The starting design was a 121-residue nanobody (VHH) directed at a putative metal-dependent hydrolase from bacteria. Every structure and outcome here came from computational prediction, and none from an assay.

Target sequence: MASVLVTDPRRPIGPLELPDPIRASDVARWIDEIEELPSNLRLLASQLEDDQLDVRYREGGWTVRQIVHHMADSHLNAFIRVKWALTEENPVIKDYDDRMWAELPDSTGACIGLSLDMLDTLHARWIELLVALTPTDLASPFQHPESGPTRIDATIGLYAWHGRHHLAQISALAHRQGWMAGAS

Starting design: DVQLQESGGGSVQAGGSLTLSCTASGLDFFVPIIGWYRQAPGKERELIATITRRGRTRYKDSVQGRFIITRDNTGDNTKSTVTLQMNRLKPEDTAVYYCNTYNFLVNADTWGQGTRVTVSS

Here is the predicted structure of the unmutated complex.
């Protein structure tokens, strides 16, 4: 396995880096990555035992269980934000406190199958929307209260990266712990 | 490690057909998309078709309707055979064709050795 082991387990694939300008081929690749994410997560999670889900991916970090539930929460919010951007003029979207959400009982304790199933259906609906967007749609702006102005095309790139980012956190933990078949 | 092996290249008259094959092994959840690129002499390598693990295809406009990409995965998803059916070939399709995948864990492409396609006018 040609894995990159980074010095910061919080960012195993580094920070988000978007191309400037964003091209149609970038968006197409990101949409495909978003579509594939739920099955990739399910494939990775199937290699873990239930007690391994409650191991933190780093000291002071979330457990694998919390990460899986976070991905569902985060991508649900993203889906909604894209719809607001398409139906309103440059809306200010509501941010959420992902750290506080990840500590709620459904995030700390619920079966990950709930969020895996949620991601399957959410991403199926999301892809139906994304593949239909025109270049004008992709340029639609909205205001994030913390990070400022952004566009739907950049948001697509962010959430393709977000899926990769969290998948890599779980994978890196599993490899460090020797849980993966073929880990060496 | 991901390994890619192309085959099926050769020479054909304009209007003919060729089928390229790419055997991909060592796949995992970080390498879900496989693509075909081509590089004509003196030109940049260009992406012409992609296919995801689930079978969603995308094509460059210049090959849309003439080329068909398909994918057959093993049940454990560690191997795939990806086929590029190239129909109604034109002299401008002459190039070395490469199978590719992008491993987003390491931000790196993996390439096959390439297979040469020559289309005579």
């Amino acid at each position: 396995m040609a894995s990159v082991l980074v010095t910061d387990p919080r960012r195993p694939i580094g920070p988000l880096e978007l191309p400037d300008p964003i091209r149609a081929s970038d968006v197409a690749r990101w949409i495909d990555e978003i579509e594939e994410l739920p099955s990739n997560l399910r494939l990775l999670a199937s290699q873990l035992e239930d007690d391994q889900l409650d191991v933190r991916y780093r000291e002071g970090g979330w457990t694998v269980r919390q990460i899986v539930h976070h991905m569902a929460d985060s991508h649900l919010n993203a889906f909604i934000r894209v719809k607001w951007a398409l139906t309103e003029e440059n809306p200010v979207i509501k941010d959420y406190d992902d750290r506080m959400w990840a500590e709620l009982p459904d995030s700390t304790g619920a079966c990950i199958g709930l969020s895996l199933d949620m991601l399957d259906t959410l991403h199926a609906r999301w892809i139906e929307l994304l593949v239909a967007l025109t270049p004008t749609d992709l340029a639609s702006p909205f205001q994030h209260p913390e990070s400022g102005p952004t566009r739907i095309d950049a948001t697509i790139g962010l959430y393709a990266w977000h899926g990769r980012h969290h998948l890599a956190q779980i994978s890196a933990l599993a490899h460090r712990q020797g849980w993966m078949a073929g880990a060496s | 490690d991901v390994q890619l092996q192309e085959s099926g290249g050769g020479s054909v008259q304009a209007g003919g057909s060729l089928t390229l094959s790419c055997t991909a092994s060592g796949l995992d959840f970080f390498v879900p998309i496989i693509g075909w690129y081509r590089q004509a002499p003196g030109k940049e390598r260009e992406l012409i078709a992609t296919i995801t693990r689930r079978g969603r295809t995308r094509y460059k406009d210049s090959v849309q309707g003439r080329f068909i990409i398909t994918r057959d995965n093993t049940g454990d998803n560690t191997k795939s055979t990806v086929t590029l059916q190239m129909n109604r070939l034109k002299p401008e399709d002459t190039a070395v064709y490469y199978c590719n995948t992008y491993n987003f864990l390491v931000n790196a492409d993996t390439w096959g050795q390439g297979t040469r396609v020559t289309v005579s006018s």

Residues are numbered sequentially along each chain, not by an antibody scheme. The nanobody sat against a largely helical surface with an acidic stretch. In its CDR2 loop, Thr52 and Arg54 hydrogen-bonded to target Glu36, Arg53 bonded to target Asn40, and Arg56 and Arg58 formed salt bridges with target Glu35 and Asp32, respectively. In CDR1, Phe29 and Phe30 lay around target Ser171, while Pro32 touched target Glu36. From CDR3, Phe104 rested on target Arg164 and Val106 on target Val4.

## Candidate 1

For the variant with Ile33 to Lys and Ile34 to Met, predicted binding was far worse than for the starting design. Binder Ile33 had only grazed target Asp32 and Glu33, and binder Ile34 had no stable contact. The candidate could not be placed reliably, so contacts did not explain the loss. The starting design remained the current lead.

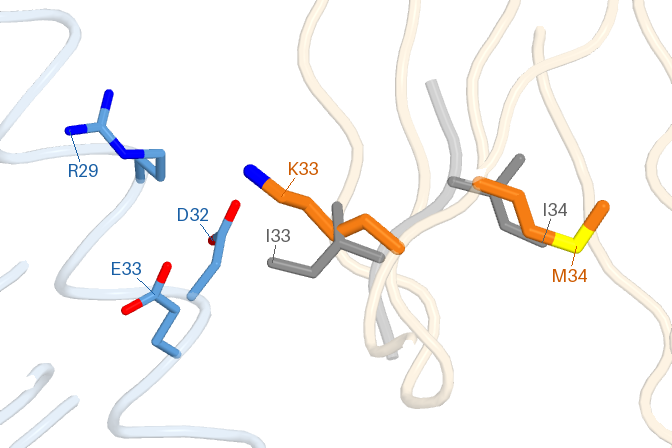
Ile33 to Lys and Ile34 to Met, with old side chains in gray, new ones in orange, and target Arg29, Asp32 and Glu33 in blue. In every panel, a dashed line is a polar contact in that particular model; some don't hold up in repeat predictions, and the text doesn't count them.

## Candidate 2

Carrying Ile34 to Met and Arg53 to Gly, the binder outperformed the current lead in predicted binding. Binder Arg53 had hydrogen-bonded to target Asn40, whereas the glycine bonded through its backbone to target Glu36. The pose shifted, and binder Val31 gained a backbone hydrogen bond to target Asn40, while binder Thr52 bonded to target Glu35. Removing the long side chain may have let the loops settle differently, although Met34, which made no stable contact, could also have contributed. Both changes were carried forward.

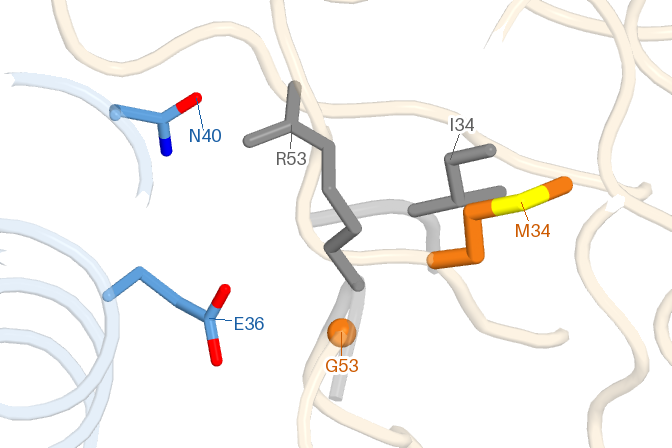
Arg53 to Gly and Ile34 to Met, with target Glu36 and Asn40.

## Candidate 3

In the model, the Leu105 to Tyr variant looked like a far worse binder than the current lead. The CDR3 leucine had nestled against target Leu167 and Ala168, a small nonpolar patch. Tyrosine instead hydrogen-bonded to target Ser171, and binder Thr52 and Arg56 lost polar links to target Glu35 and Asp32. The larger ring probably fitted poorly and disturbed the seating of CDR2.

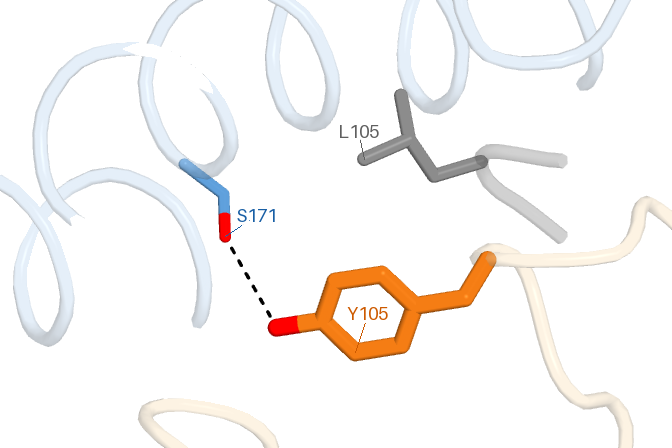
Leu105 to Tyr beside target Ser171, with the old binder laid onto the new pose.

## Candidate 4

According to the structural model, Arg54 to Lys with Leu105 to Tyr sharply decreased binding. In CDR2, lysine preserved arginine's contact with target Glu35 and its backbone bond to target Glu36. Binder Tyr105 still touched target Leu167 but left Ala168 and hydrogen-bonded to target Asn40. Given its result alone, tyrosine was the likelier cause.

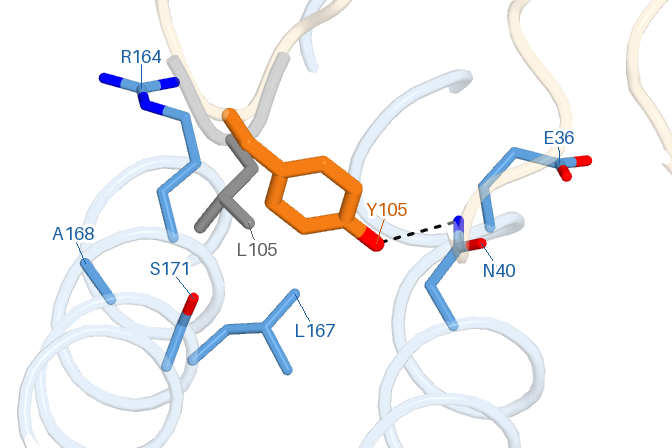
Leu105 to Tyr among target Asn40, Leu167, Ala168 and Ser171.

## Candidate 5

The takeaway for Ile33 to Lys with Leu105 to Tyr was that predicted binding deteriorated severely. In the current lead, binder Ile33 lay against target Asp32, and binder Leu105 against target Leu167 and Ala168. Both aliphatic side chains were replaced, but no dependable pose emerged to show what their replacements did.

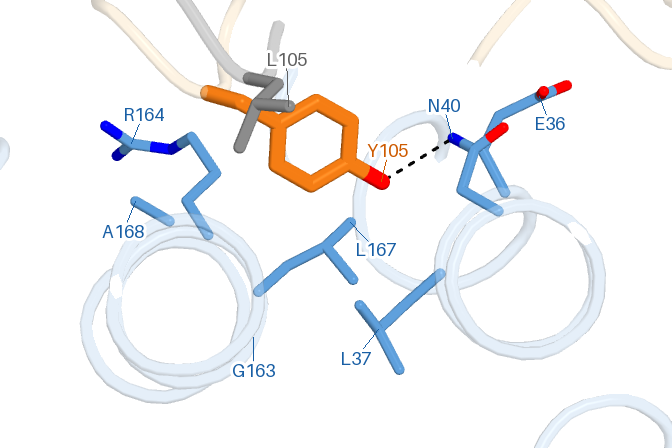
Leu105 to Tyr, with target residues including Asn40, Arg164, Leu167 and Ala168.

## Candidate 6

Benchmarked against the current lead, the Phe104 to Gln variant ranked lower for predicted binding. The CDR3 phenylalanine had touched target Glu33, Glu36 and Arg164, and glutamine lost the Glu36 contact. Even charged side chains have nonpolar stems, which a polar amide may have covered less well.

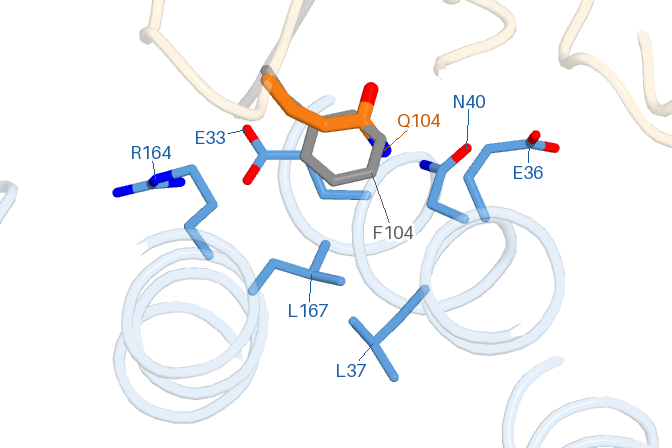
Phe104 to Gln near target Glu33, Glu36 and Arg164.

## Candidate 7

For the variant with Phe104 to Gln and Leu105 to Tyr, the modelled interface was worse. Binder Gln104 touched target Arg164 and Leu167 but left Glu33 and Glu36. Binder Tyr105 reached target Val4 and His175 and hydrogen-bonded to Ser171, while CDR2 again lost polar links. The drop was smaller than with tyrosine alone, suggesting that these neighboring changes did not simply add up.

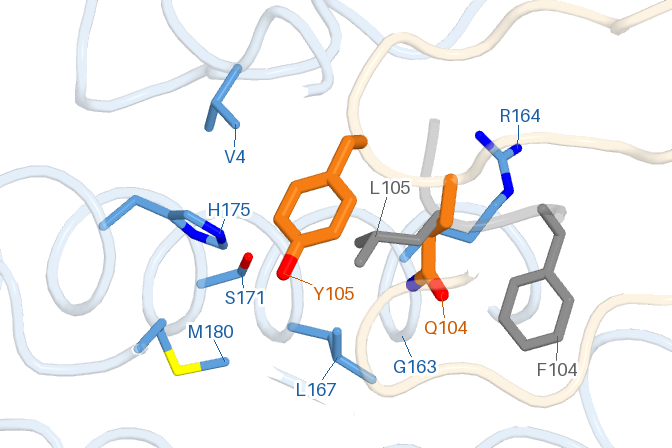
Phe104 to Gln and Leu105 to Tyr near target Val4, Arg164, Leu167, Ser171 and His175.

## Candidate 8

With Ile33 to Lys and Phe104 to Gln, the binder underperformed the current lead in computed binding. Binder Lys33 formed a salt bridge with target Asp32, which isoleucine had simply leaned on, and binder Gln104 kept only target Arg164. The hydrogen bonds from binder Val31 to target Asn40 and binder Thr52 to target Glu35 disappeared. The new charge pair apparently did not make up for these losses.

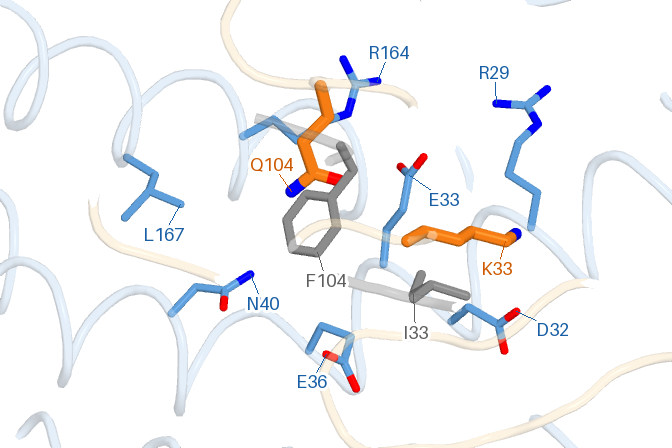
Phe104 to Gln and Ile33 to Lys near target Asp32, Glu33, Glu36 and Arg164.

## Candidate 9

The variant with Gly53 to Glu and Tyr102 to Phe looked far worse than the current lead in predicted binding. Binder Glu53 kept the backbone bond to target Glu36 and now also pressed against that residue, plausibly bringing like charges together. In CDR3, Phe102 retained target Arg29 and added Arg164, but lacked tyrosine's hydroxyl. Neither change was tested alone, so the cause stayed unresolved.

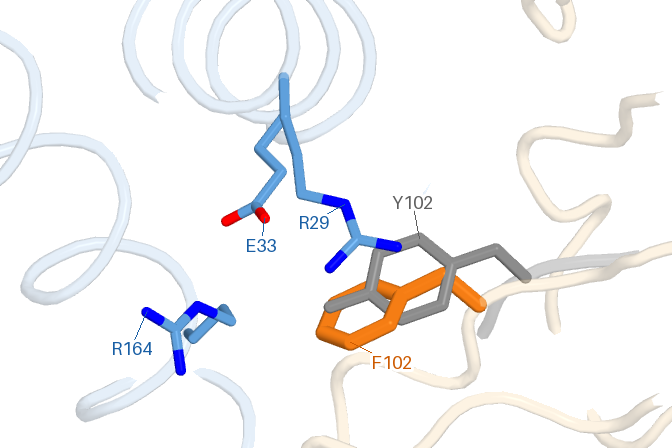
Tyr102 to Phe, with target Arg29, Glu33 and Arg164.

## Candidate 10

According to the model, Arg58 to Tyr greatly decreased binding. This CDR2 arginine had lain on target Ala28 and formed a salt bridge with Asp32, a pairing that neutral tyrosine cannot make. Losing the charge was a reasonable explanation, though the candidate's placement was too uncertain to confirm it.

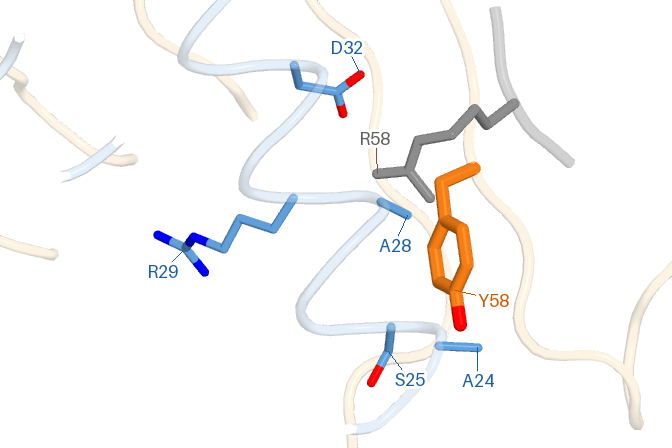
Arg58 to Tyr near target Ala28, Arg29 and Asp32.

## Candidate 11

For Ile33 to His, the upshot was that predicted binding deteriorated. The CDR1 isoleucine had rested on target Asp32, whereas histidine only brushed Asp32 and Glu36. Binder Val31 and Thr52 also lost their hydrogen bonds to target Asn40 and Glu35. The flat, polar ring may have supported these loops less well than a branched aliphatic group.

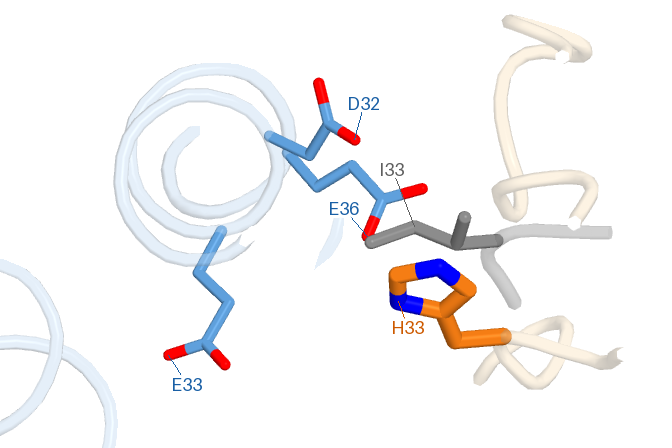
Ile33 to His, with target Asp32, Glu33 and Glu36.

## Candidate 12

Set against the current lead, the Phe104 to Glu variant ranked lower for modelled binding. Glutamate touched target Arg164 without forming a salt bridge and lost target Glu33 and Glu36. Repulsion from those acids was possible, but neutral glutamine had also fallen short, pointing to lost nonpolar contact as the shared problem.

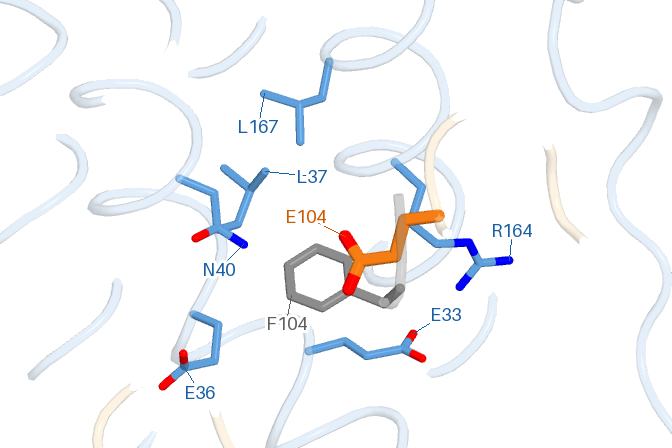
Phe104 to Glu near target Glu33, Glu36 and Arg164.

## Candidate 13

For the Arg58 to Pro variant, the predicted interface was far worse. Proline gave up target Ala28 and the salt bridge to Asp32, which it only skimmed. Binder Phe30 picked up target Leu44 and Leu167, but binder Val31 and Arg54 lost backbone bonds to the target. Together with the tyrosine result, this suggested that arginine's reach and charge mattered here.

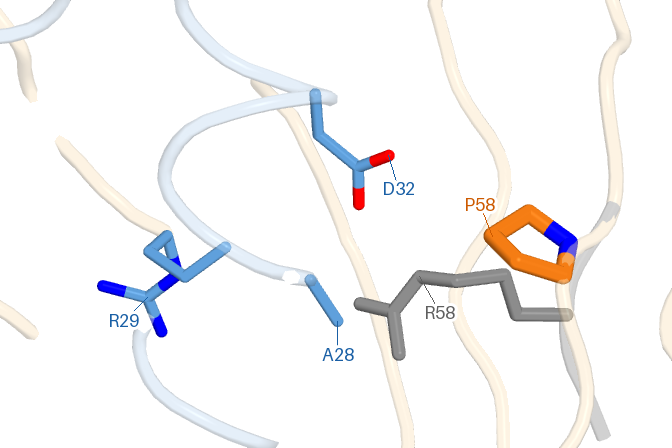
Arg58 to Pro, with target Ala28, Arg29 and Asp32.

## Candidate 14

Carrying Phe104 to Leu, the binder outperformed the current lead in predicted binding. Leucine kept target Glu33, Glu36 and Arg164 and added Leu37, Asn40 and Leu167. The smaller, branched side chain seemed to fit between the target's helices better than the ring while remaining nonpolar. Binder Thr52 and Arg54 lost hydrogen bonds to target Glu36, apparently an affordable cost. This candidate became the current lead.

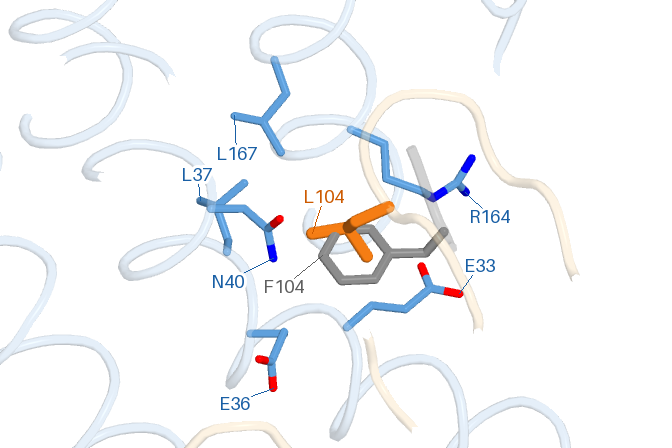
Phe104 to Leu among target Glu33, Glu36, Leu37, Asn40, Arg164 and Leu167.

## Candidate 15

On the Leu104 background, the variant with Arg54 to Lys and Leu105 to Tyr looked like a far worse binder in the model. Binder Arg54 had by now been hydrogen-bonding to target Ser39 and forming a salt bridge with Asp120; lysine made neither link and sat at target Glu36. Binder Leu105 had touched target Asn40 and Ser171, whereas tyrosine kept only Ser171, adding a hydrogen bond. Either change could have contributed.

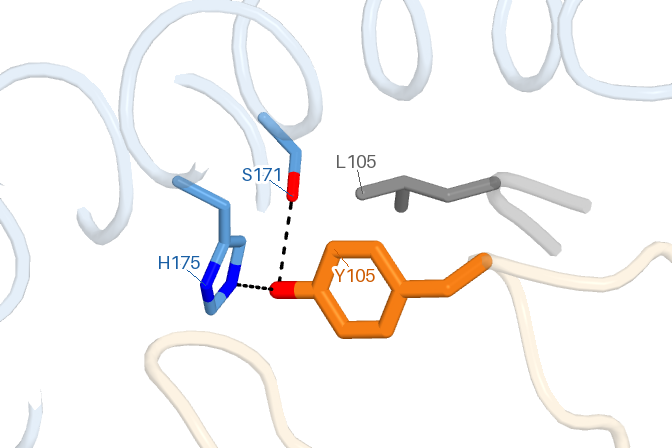
Leu105 to Tyr beside target Ser171 and His175, with the old binder laid onto the new pose.

## Candidate 16

According to the model, Ile33 to Lys with Leu105 to Tyr greatly decreased binding relative to the current lead. Binder Ile33 had spanned target Asp32, Glu33 and Glu36, and binder Leu105 had met target Asn40 and Ser171. As before, this pair gave no trustworthy pose from which to read new contacts.

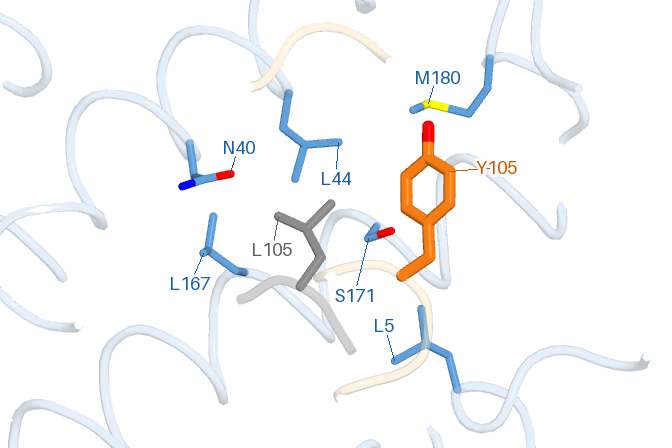
Leu105 to Tyr near target Asn40, Leu167 and Ser171, with the variant laid onto the earlier design's pose.

## Candidate 17

The takeaway for Phe29 to Tyr with Asn107 to Gly was that predicted binding improved. In CDR1, Phe29 had touched target Gln47 and the loop from Met180 to Gly182. Tyrosine stayed on target Met180 and hydrogen-bonded to the backbone of Ala183, a bond that phenylalanine's side chain cannot make. In CDR3, Gly107 largely withdrew from target Arg164, where asparagine had rested, and binder Tyr102 gained hydrogen bonds to target Glu33 and Arg164. The new hydroxyl, the freed space or both may have helped. Both changes were carried forward.

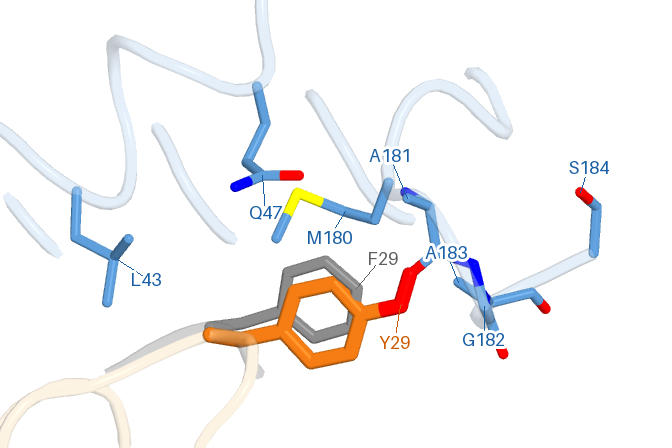
Phe29 to Tyr near target Gln47, Met180, Ala181, Gly182 and Ala183.

## Candidate 18

Benchmarked against the current lead, the Thr52 to Pro variant ranked far lower for predicted binding. The CDR2 threonine had touched target Asp32 and hydrogen-bonded to Glu35. Proline, which has neither a hydroxyl nor a backbone NH, touched only target Glu36. The pose shifted, breaking the links from binder Val31 to target Asn40 and binder Arg56 to target Asp32. Lost hydrogen bonding and a constrained backbone were both plausible causes.

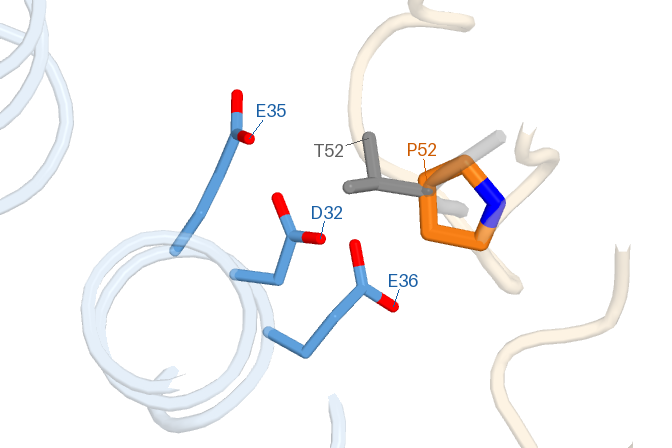
Thr52 to Pro, with target Asp32, Glu35 and Glu36.

## The final design

Candidate 17 was the best overall, with far better predicted binding than the starting design. It carried Phe29 to Tyr, Ile34 to Met, Arg53 to Gly, Phe104 to Leu and Asn107 to Gly, and its interface was modelled with confidence.

Final sequence: DVQLQESGGGSVQAGGSLTLSCTASGLDYFVPIMGWYRQAPGKERELIATITGRGRTRYKDSVQGRFIITRDNTGDNTKSTVTLQMNRLKPEDTAVYYCNTYNLLVGADTWGQGTRVTVSS

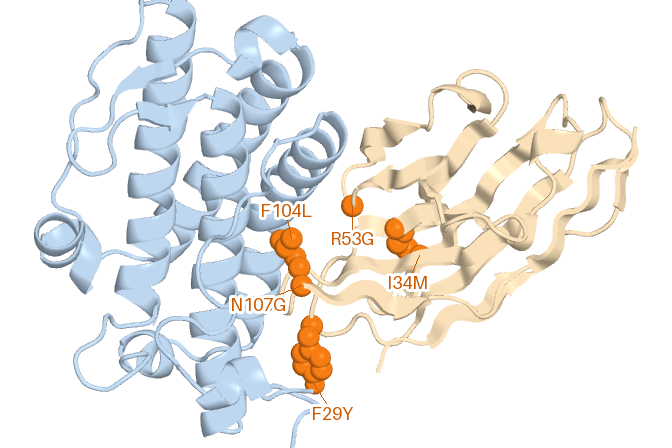
The whole final complex, with the target in pale blue, the binder in pale orange and the side chains that differ from the start as orange spheres.

## What the predictions favored

Along the target's acidic helix, the predictions favored positive charges and hydrogen-bond donors in CDR2. Binder Arg58 paired with target Asp32, binder Arg56 with target Asp32 and Glu35, and binder Arg54 with nearby target Asp120. Binder Thr52 and the Gly53 backbone bonded to target Glu35 and Glu36, respectively.

At binder positions 33, 104 and 105, they favored branched aliphatic side chains: isoleucine against the acidic helix, and leucines reaching target Leu37, Asn40 and Leu167. Binder Tyr29 and Tyr102 combined packing with hydrogen bonds, and the binder's Val31 backbone held target Asn40. Support for Tyr29, Met34, Gly53 and Gly107 came only from paired changes.

The predictions argued against tyrosine or proline at binder position 58, proline at 52, tyrosine at 105, glutamine or glutamate at 104, and histidine at 33. Lysine at 33 or 54, glutamate at 53 and phenylalanine at 102 appeared only in losing combinations. A new salt bridge or hydrogen bond generally did not pay when the existing links to the acidic helix were lost along the way.